# Mutating a nanobody against a bacterial ASCH domain-containing protein

Target, an ASCH domain-containing protein: MRVMRIRRPSYDAIMAGQKTLEVRVGYDHIKRYQGGEVIQLETSGASATLRIKAIRTYANFEEMLAVEEWQKIAPDAGDASTALRLIREIYPPEKEALGVYVFEVEPVTD

Starting nanobody, numbered sequentially like the target: QVQLVESGGGLVQAGGSLRLSCAASGSVSSNGPRGWYRQAPGKQRELVAAINSSGNTLYADSVKGRFTLSRDNAKNTVYLQMNSLKPEDTAVYYCNVRGRDAYWGQGTQVTVSS

Modelled complex:
């Protein structure tokens, strides 16, 4: 079972059902995930089992945000422009150029 | 694998209408975003209209009020009704389905003469 590490606020938002979309860039280990895969989501002091419902790819964050709901990516951002800025604070342009991966996820109960 | 069949392009006078169709087959998630992009010569490909994963329809500002995106889930088909066409709408129009790979149609030419 692959382990995906995440910051606690995003973990909490996923477990609360507010966040269903996790955004990554195309590092080699990110490309190995498969649709339908069950993974372990880990943060400081907590872990949970998720199912990857779907994986979608985009050339850049603007293309992604044109069709994905920013509210499901960053529910506390307030608007799409803020969501984009927050994502670009994590991933500079050279990392964005690796390709954008959207993971649609849901918690697995039991 | 996903197969996309586009139709409905062509030559039309300014002010006219065209209806584009994109039928998808194969293992296609019904919940993934799908829609239409266009690319004019010398320009970057741009979003025209899309249905997002929540089922909401999005339009580029340049086509709002003139173009209508719809779908027929029984046929796994999306349609783009293009009304009040302008020469600026001349482009190759591409159907797009988002998945692990982005699936694109081969493109259909729309030419709007003045």
């Amino acid at each position: 079972m692959r382990v995906m590490r995440i910051r606690r606020p995003s973990y909490d938002a996923i477990m609360a059902g507010q966040k269903t979309l996790e955004v990554r860039v195309g590092y080699d280990h990110i490309k190995r995930y498969q649709g339908g895969e069950v993974i372990q989501l880990e943060t400081s002091g907590a872990s949970a089992t998720l199912r990857i419902k779907a994986i979608r790819t985009y050339a850049n964050f603007e293309e992604m945000l044109a069709v994905e709901e920013w509210q499901k990516i960053a529910p506390d951002a307030g608007d799409a422009s803020t969501a984009l800025r927050l994502i670009r604070e994590i991933y500079p342009p050279e990392k964005e150029a690796l390709g954008v991966y959207v993971f649609e996820v849901e918690p697995v109960t039991d | 694998q996903v197969q996309l069949v586009e139709s409905g392009g062509g030559l039309v006078q300014a002010g006219g209408s065209l209806r584009l169709s994109c039928a998808a087959s194969g293992s296609v998630s019904s919940n993934g975003p799908r829609g239409w992009y266009r690319q004019a010569p010398g320009k970057q490909r741009e979003l025209v209209a899309a249905i997002n994963s929540s089922g909401n329809t999005l339009y580029a500002d340049s086509v709002k009020g003139r173009f209508t995106l719809s779908r027929d889930n029984a046929k796994n088909t999306v349609y783009l009704q293009m009304n009040s066409l302008k020469p600026e709408d001349t482009a190759v129009y591409y159907c797009n389905v988002r998945g692990r790979d982005a699936y694109w149609g081969q493109g259909t030419q729309v030419t709007v003469s003045s």

All structures and outcomes here are computed, and none is confirmed by experiment.

## N52L and A102P

Binder Asn52, in CDR2, grazes target Val67 and Glu69, while binder Ala102, in CDR3, brushes target Thr57. If we introduce N52L and A102P, we see much looser predicted binding. The variant has no reliable placement on the target. Losing a polar amide or constraining the backbone with proline could each be responsible.

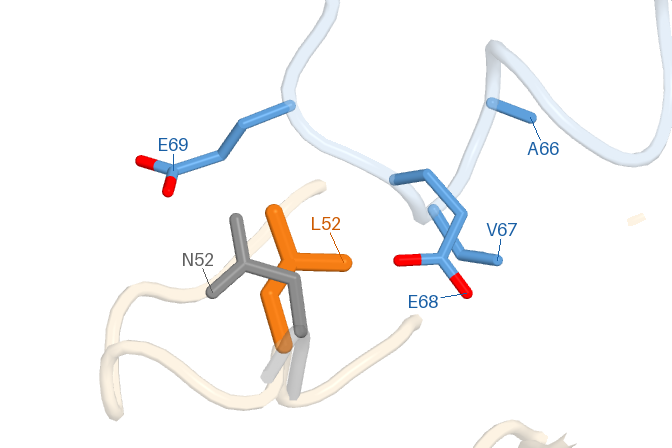
N52L laid onto the earlier pose near target Val67 and Glu69, with the old side chain gray, the new one orange and target residues blue. Each close-up shows one of several predicted models, with close polar atoms joined by dashes; the description keeps to bonds found in a majority of the models.

## G99N

Binder Gly99, in CDR3, shares a backbone-to-backbone hydrogen bond with target Thr57. Predicted binding with G99N is far worse than that of the running best, and the complex becomes uncertain. Backbones must approach closely to pair, so asparagine may be too bulky.

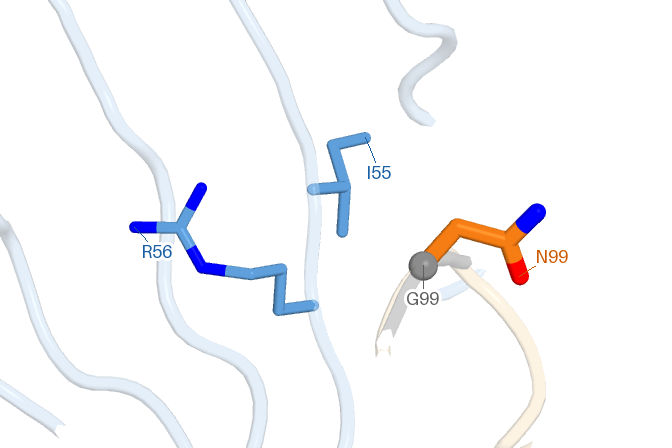
G99N beside target Ile55 and Arg56.

## R100E

Binder Arg100, in CDR3, hydrogen-bonds to the backbone of target Lys31 and Tyr33, and its own backbone bonds to target Ile55 and Thr57. The R100E variant is one to drop, with far weaker predicted binding. No trustworthy pose emerges. Arginine can donate hydrogen bonds to backbone carbonyls, which the shorter, negative glutamate presumably cannot replace.

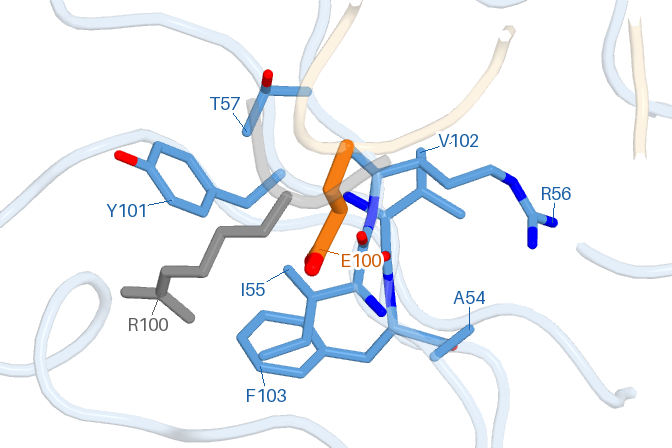
R100E laid onto the earlier pose near target Ile55, Arg56 and Thr57.

## G99R

G99R puts a long, positive side chain on the CDR3 residue that pairs with the backbone of target Thr57. Predicted affinity falls steeply relative to the running best, and the binder finds no convincing position. Crowding would explain both this and G99N, and nearby target Arg56 may add repulsion.

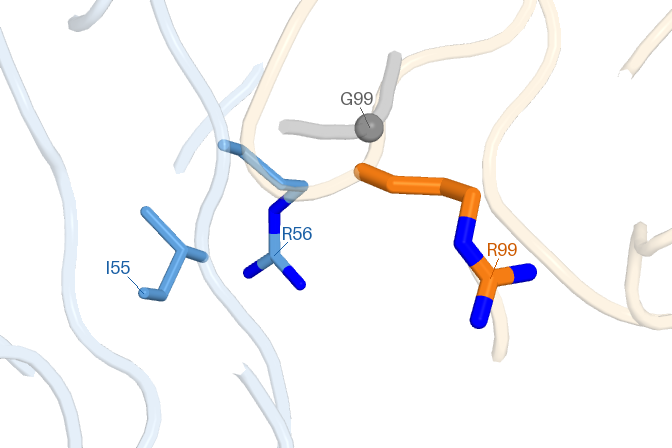
G99R laid onto the earlier pose beside target Ile55 and Arg56.

## N52D

N52D turns the binder amide that skims target Val67 and Glu69 into an acid of similar shape. This binder is predicted to underperform the running best by a wide margin, and its placement is unresolved. Aspartate may be repelled by Glu69. Like leucine, it also lacks a side-chain hydrogen-bond donor.

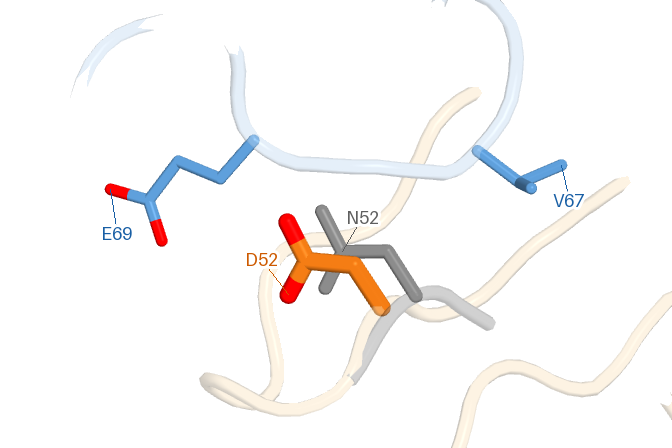
N52D near target Val67 and Glu69.

## P33S, N56Y and R100K

Binder Pro33, in CDR1, rests against target Arg56 and Val67. Binder Asn56, in CDR2, just reaches target Glu69, and binder Arg100 makes its network of bonds to the target backbone. Modeling suggests that with P33S, N56Y and R100K the binder loses a great deal of affinity. No dependable complex forms. Serine offers less nonpolar surface than proline, and lysine fewer donors than arginine, but no single mutation can be blamed.

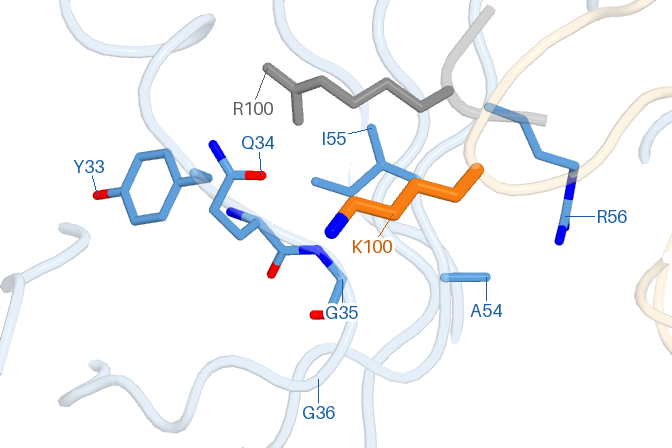
R100K laid onto the earlier pose near target Tyr33, Gln34 and Ile55.

## R100S

R100S shortens the binder side chain that reaches the backbone of target Lys31 and Tyr33. If we introduce it, predicted binding is far looser, with no credible pose. Serine can donate a hydrogen bond, but probably not across that distance.

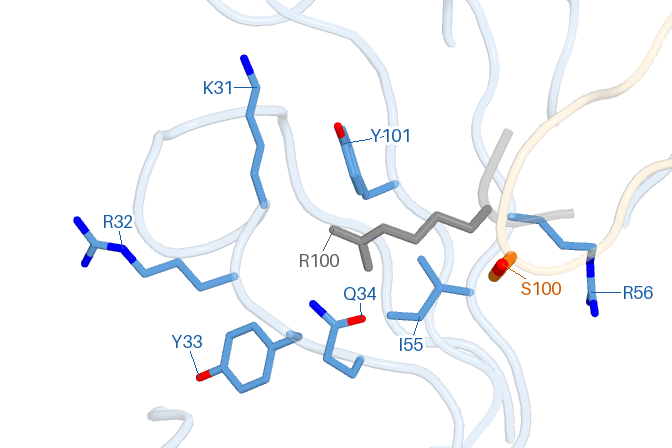
R100S laid onto the earlier pose near target Lys31, Tyr33 and Ile55.

## S53Y

Binder Ser53, in CDR2, makes glancing contact with target Arg56 and Glu68. Predicted binding with S53Y is much worse than that of the running best. The binder cannot be placed with confidence, perhaps because an aromatic ring does not fit beside these charged side chains.

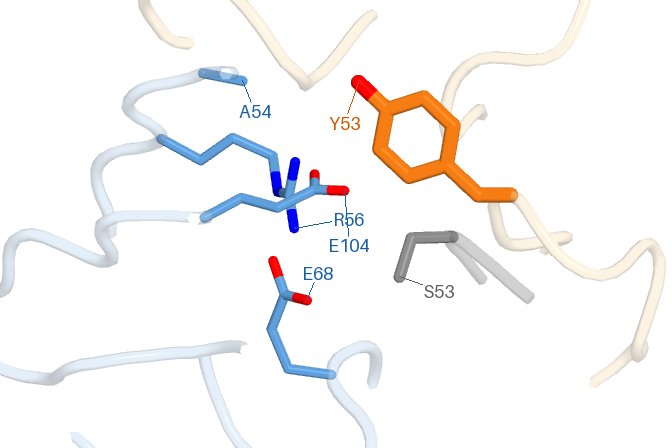
S53Y laid onto the earlier pose near target Arg56 and Glu68.

## G32L

Binder Gly32, in CDR1, only brushes target Arg56. The G32L variant is a keeper: it is predicted to bind better and becomes the running best. Leu32 has no consistent contact with the target, although binder Asn52 now settles against target Val67. Leucine may restrict a flexible loop, but the contacts do not establish a cause.

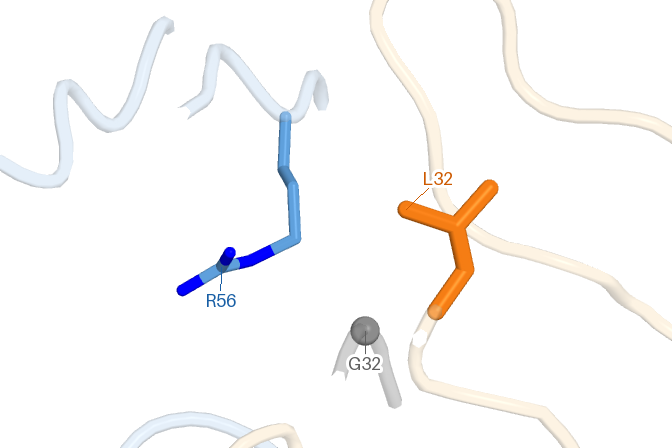
G32L near target Arg56.

## R100Y

R100Y swaps the binder arginine that bonds to target Lys31 and Tyr33 for an aromatic residue. Predicted affinity falls sharply relative to the running best, and the pose is uncertain. A rigid ring with one hydroxyl probably cannot reproduce arginine's reach and multiple donors.

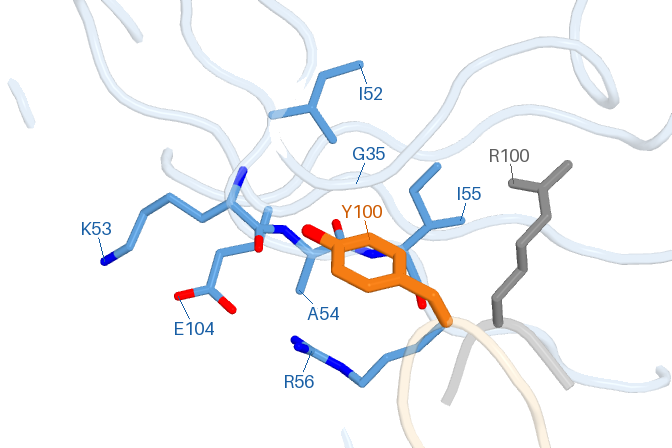
R100Y laid onto the earlier pose near target Lys53, Ala54 and Ile55.

## L58K

Binder Leu58, in CDR2, lies against target Val67. The binder with L58K is predicted to outbind the running best and takes its place.

Lys58 keeps that contact and adds a hydrogen bond to the backbone of target Glu68. Lysine likely suits this spot because it combines a nonpolar stem with a donor at its tip. Elsewhere, binder framework Tyr37 bonds to target Glu63, while binder Ala50 meets target Val67 and binder Asn52 bonds to its backbone. Binder Ser54 loses its bond to target Glu69, and binder Arg98 its packing with target Glu63.

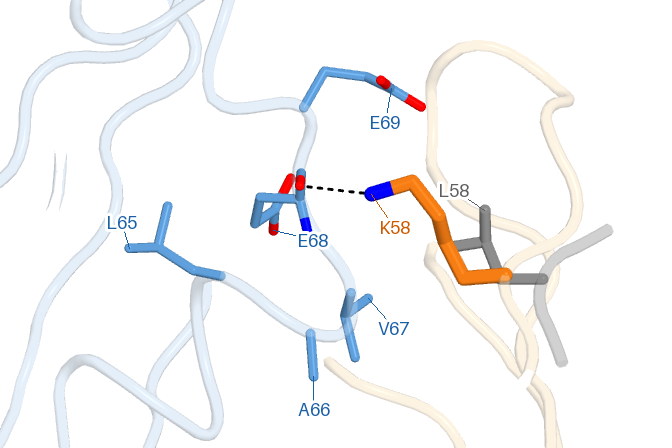
L58K beside target Val67 and Glu68.

## P33T and N56Y

Binder Pro33 sits against target Arg56 and Val67, and binder Asn56 by now touches and hydrogen-bonds to target Glu69. Modeling suggests that P33T with N56Y costs the binder much of its affinity.

Thr33 bonds to target Arg56 but gives up proline's packing, while Tyr56 touches Glu69 without bonding. Binder Asn52 loses its hold on target Val67, and binder Tyr37 its bond to target Glu63. New bonds from binder Asn31 and Lys58 to the target backbone apparently do not compensate. The two mutations' effects cannot be separated.

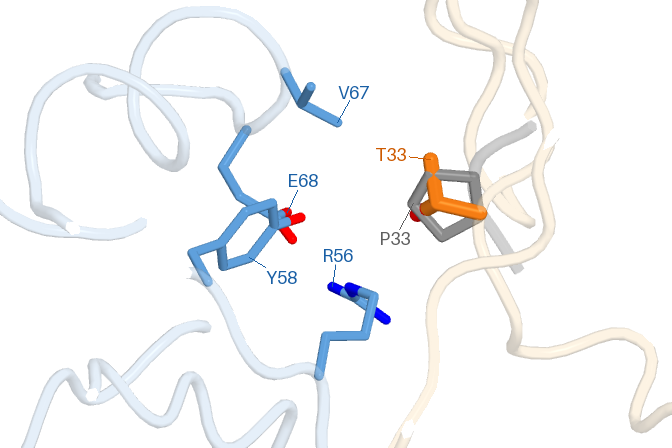
P33T near target Arg56 and Val67.

## R100G

R100G removes the binder side chain that bonds to target Lys31 and Tyr33 and leans on target Ile55. If we introduce it, we see looser predicted binding.

Gly100 retains the backbone bonds to target Ile55 and Thr57, but the side-chain contacts vanish. So do those of binder Tyr37 with target Glu63 and binder Lys58 with target Val67. Arginine thus seems valuable, though not essential for a pose. The loss is milder than with other replacements, possibly because glycine adds nothing that could misfit, or because the running best has since improved.

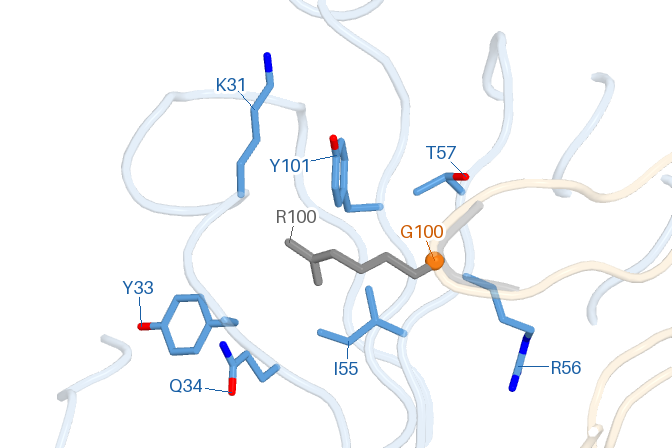
R100G near target Lys31, Tyr33, Ile55 and Thr57.

## N31W, K58A and G99S

Binder Asn31, in CDR1, grazes target Arg56. Binder Lys58 engages target Val67 and Glu68, and binder Gly99 pairs with target Thr57. Predicted binding with N31W, K58A and G99S is far worse than that of the running best, and no reliable pose remains. Losing lysine's contacts or adding tryptophan's bulk could explain this, but the design isolates none of the three mutations.

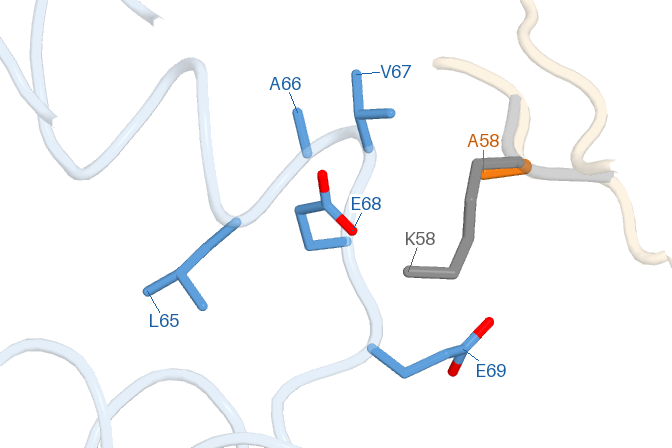
K58A laid onto the earlier pose near target Val67 and Glu68.

## R98K

Binder Arg98, in CDR3, lies along target Arg56 and Tyr58, bonds to the backbone of target Thr57 and forms a salt bridge with target Glu63. The R98K variant is one to drop, as its predicted binding is weaker.

Lys98 keeps the salt bridge and the Tyr58 contact but loses the other two. Binder Leu47 and Ser53 also lose interactions with target Val67 and Arg56, respectively, although binder Lys58 gains a bond to the backbone of target Leu65. Charge alone seems insufficient: arginine's broad, flat tip can serve several partners at once.

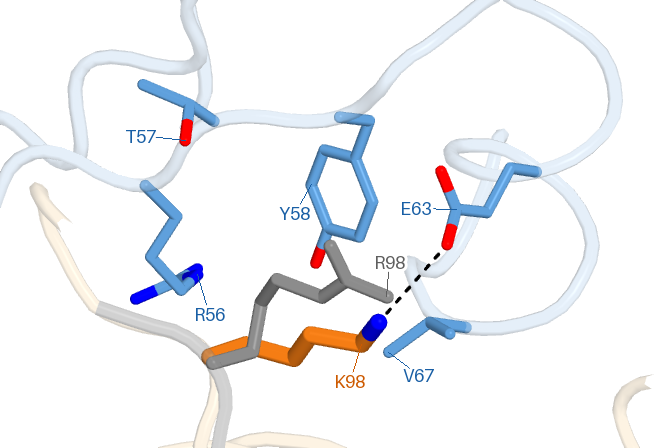
R98K among target Arg56, Thr57, Tyr58 and Glu63.

## S54D and G99S

Binder Ser54, in CDR2, now only skims target Glu69, while binder Gly99 pairs with the backbone of target Thr57. With S54D and G99S, predicted affinity rises, and this design becomes the running best.

Ser99 preserves the pairing, so it seems small enough to fit where asparagine and arginine did not. Asp54 sits close to the like charge of Glu69, which is normally unfavorable. Binder Lys58 gains a bond to the backbone of target Leu65, but the contacts do not clearly explain the improvement or assign it to either mutation.

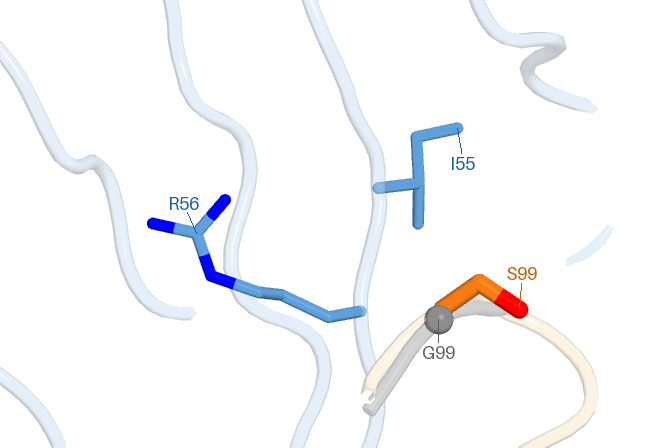
G99S beside target Ile55 and Arg56.

## A50V, S53A and D54Y

In CDR2, binder Ala50 touches target Val67, binder Ser53 hydrogen-bonds to target Arg56, and binder Asp54 lies near target Glu69. The binder with A50V, S53A and D54Y is predicted to outbind the running best, and all three are carried forward.

Val50 keeps the Val67 contact, while Ala53 merely brushes Arg56. Tyr54 bonds to target Thr20 and nestles against target Leu21, Glu69 and Lys72. Binder Leu47 and Lys58 slip off Val67, and binder Asn52 stops packing against Glu69. Trading charge repulsion for a broad aromatic contact plausibly helps, though the credit belongs to the set.

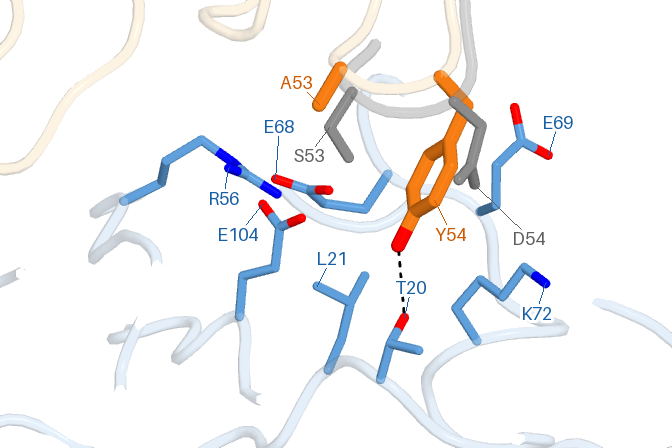
D54Y and S53A near target Thr20, Leu21, Arg56, Glu69 and Lys72.

## Y54I

Binder Tyr54 spans target Thr20, Leu21, Glu69 and Lys72. Modeling suggests that with Y54I the binder suffers a large loss of affinity.

Ile54 only grazes Glu69. Binder Lys58 also loses contact with target Ala66, and binder Ser99 its backbone bond to target Thr57. Hydrophobicity alone appears inadequate here, and tyrosine's reach, flat ring and hydroxyl probably matter.

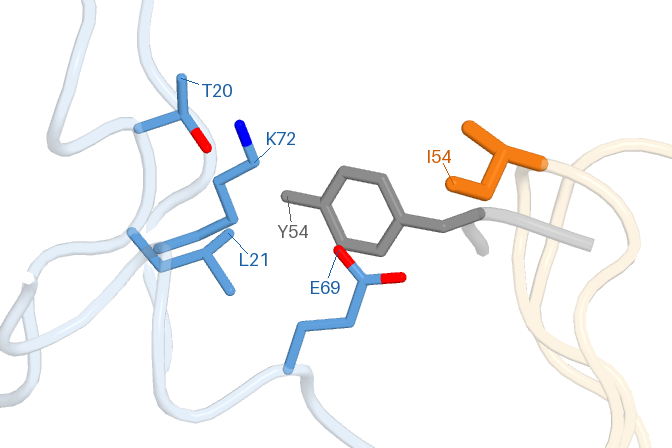
Y54I near target Thr20, Leu21, Glu69 and Lys72.

## The overall best design

The overall best carries G32L, A50V, S53A, S54Y (by way of aspartate), L58K and G99S. It is predicted to bind far better than the start, with a confidently modeled interface.

Final sequence: QVQLVESGGGLVQAGGSLRLSCAASGSVSSNLPRGWYRQAPGKQRELVAVINAYGNTKYADSVKGRFTLSRDNAKNTVYLQMNSLKPEDTAVYYCNVRSRDAYWGQGTQVTVSS

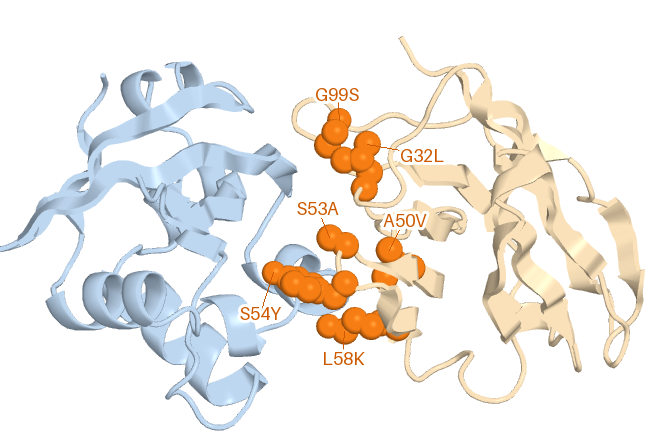
The final complex, with the target pale blue, the binder pale orange and side chains that differ from the start as orange spheres.

## What this target wants from a binder

The predictions favor a CDR3 that pairs with the target strand at Ile55 and Thr57. Binder position 99 should be small, glycine or serine, with arginine on either side: Arg98 for target Arg56, Thr57, Tyr58 and Glu63, and Arg100 for the backbone of target Lys31 and Tyr33.

Around target Ala66 and Val67, they favor compact nonpolar surfaces from binder Pro33, framework Leu47 and Val50. Hydrogen-bond donors surround this patch: binder Tyr37 for target Glu63, Asn52 and Asn56 for target Glu69, and Lys58 for the backbone of target Leu65 and Glu68. Binder Tyr54 extends the interface to target Thr20, Leu21 and Lys72, while Leu32 seems to help indirectly.

The predictions disfavor replacing either CDR3 arginine, adding bulk at binder position 53 or 99, and placing aspartate at 52 or isoleucine at 54. Replacing binder Pro33 and Asn56 also fares poorly, although that evidence comes only from combined mutations.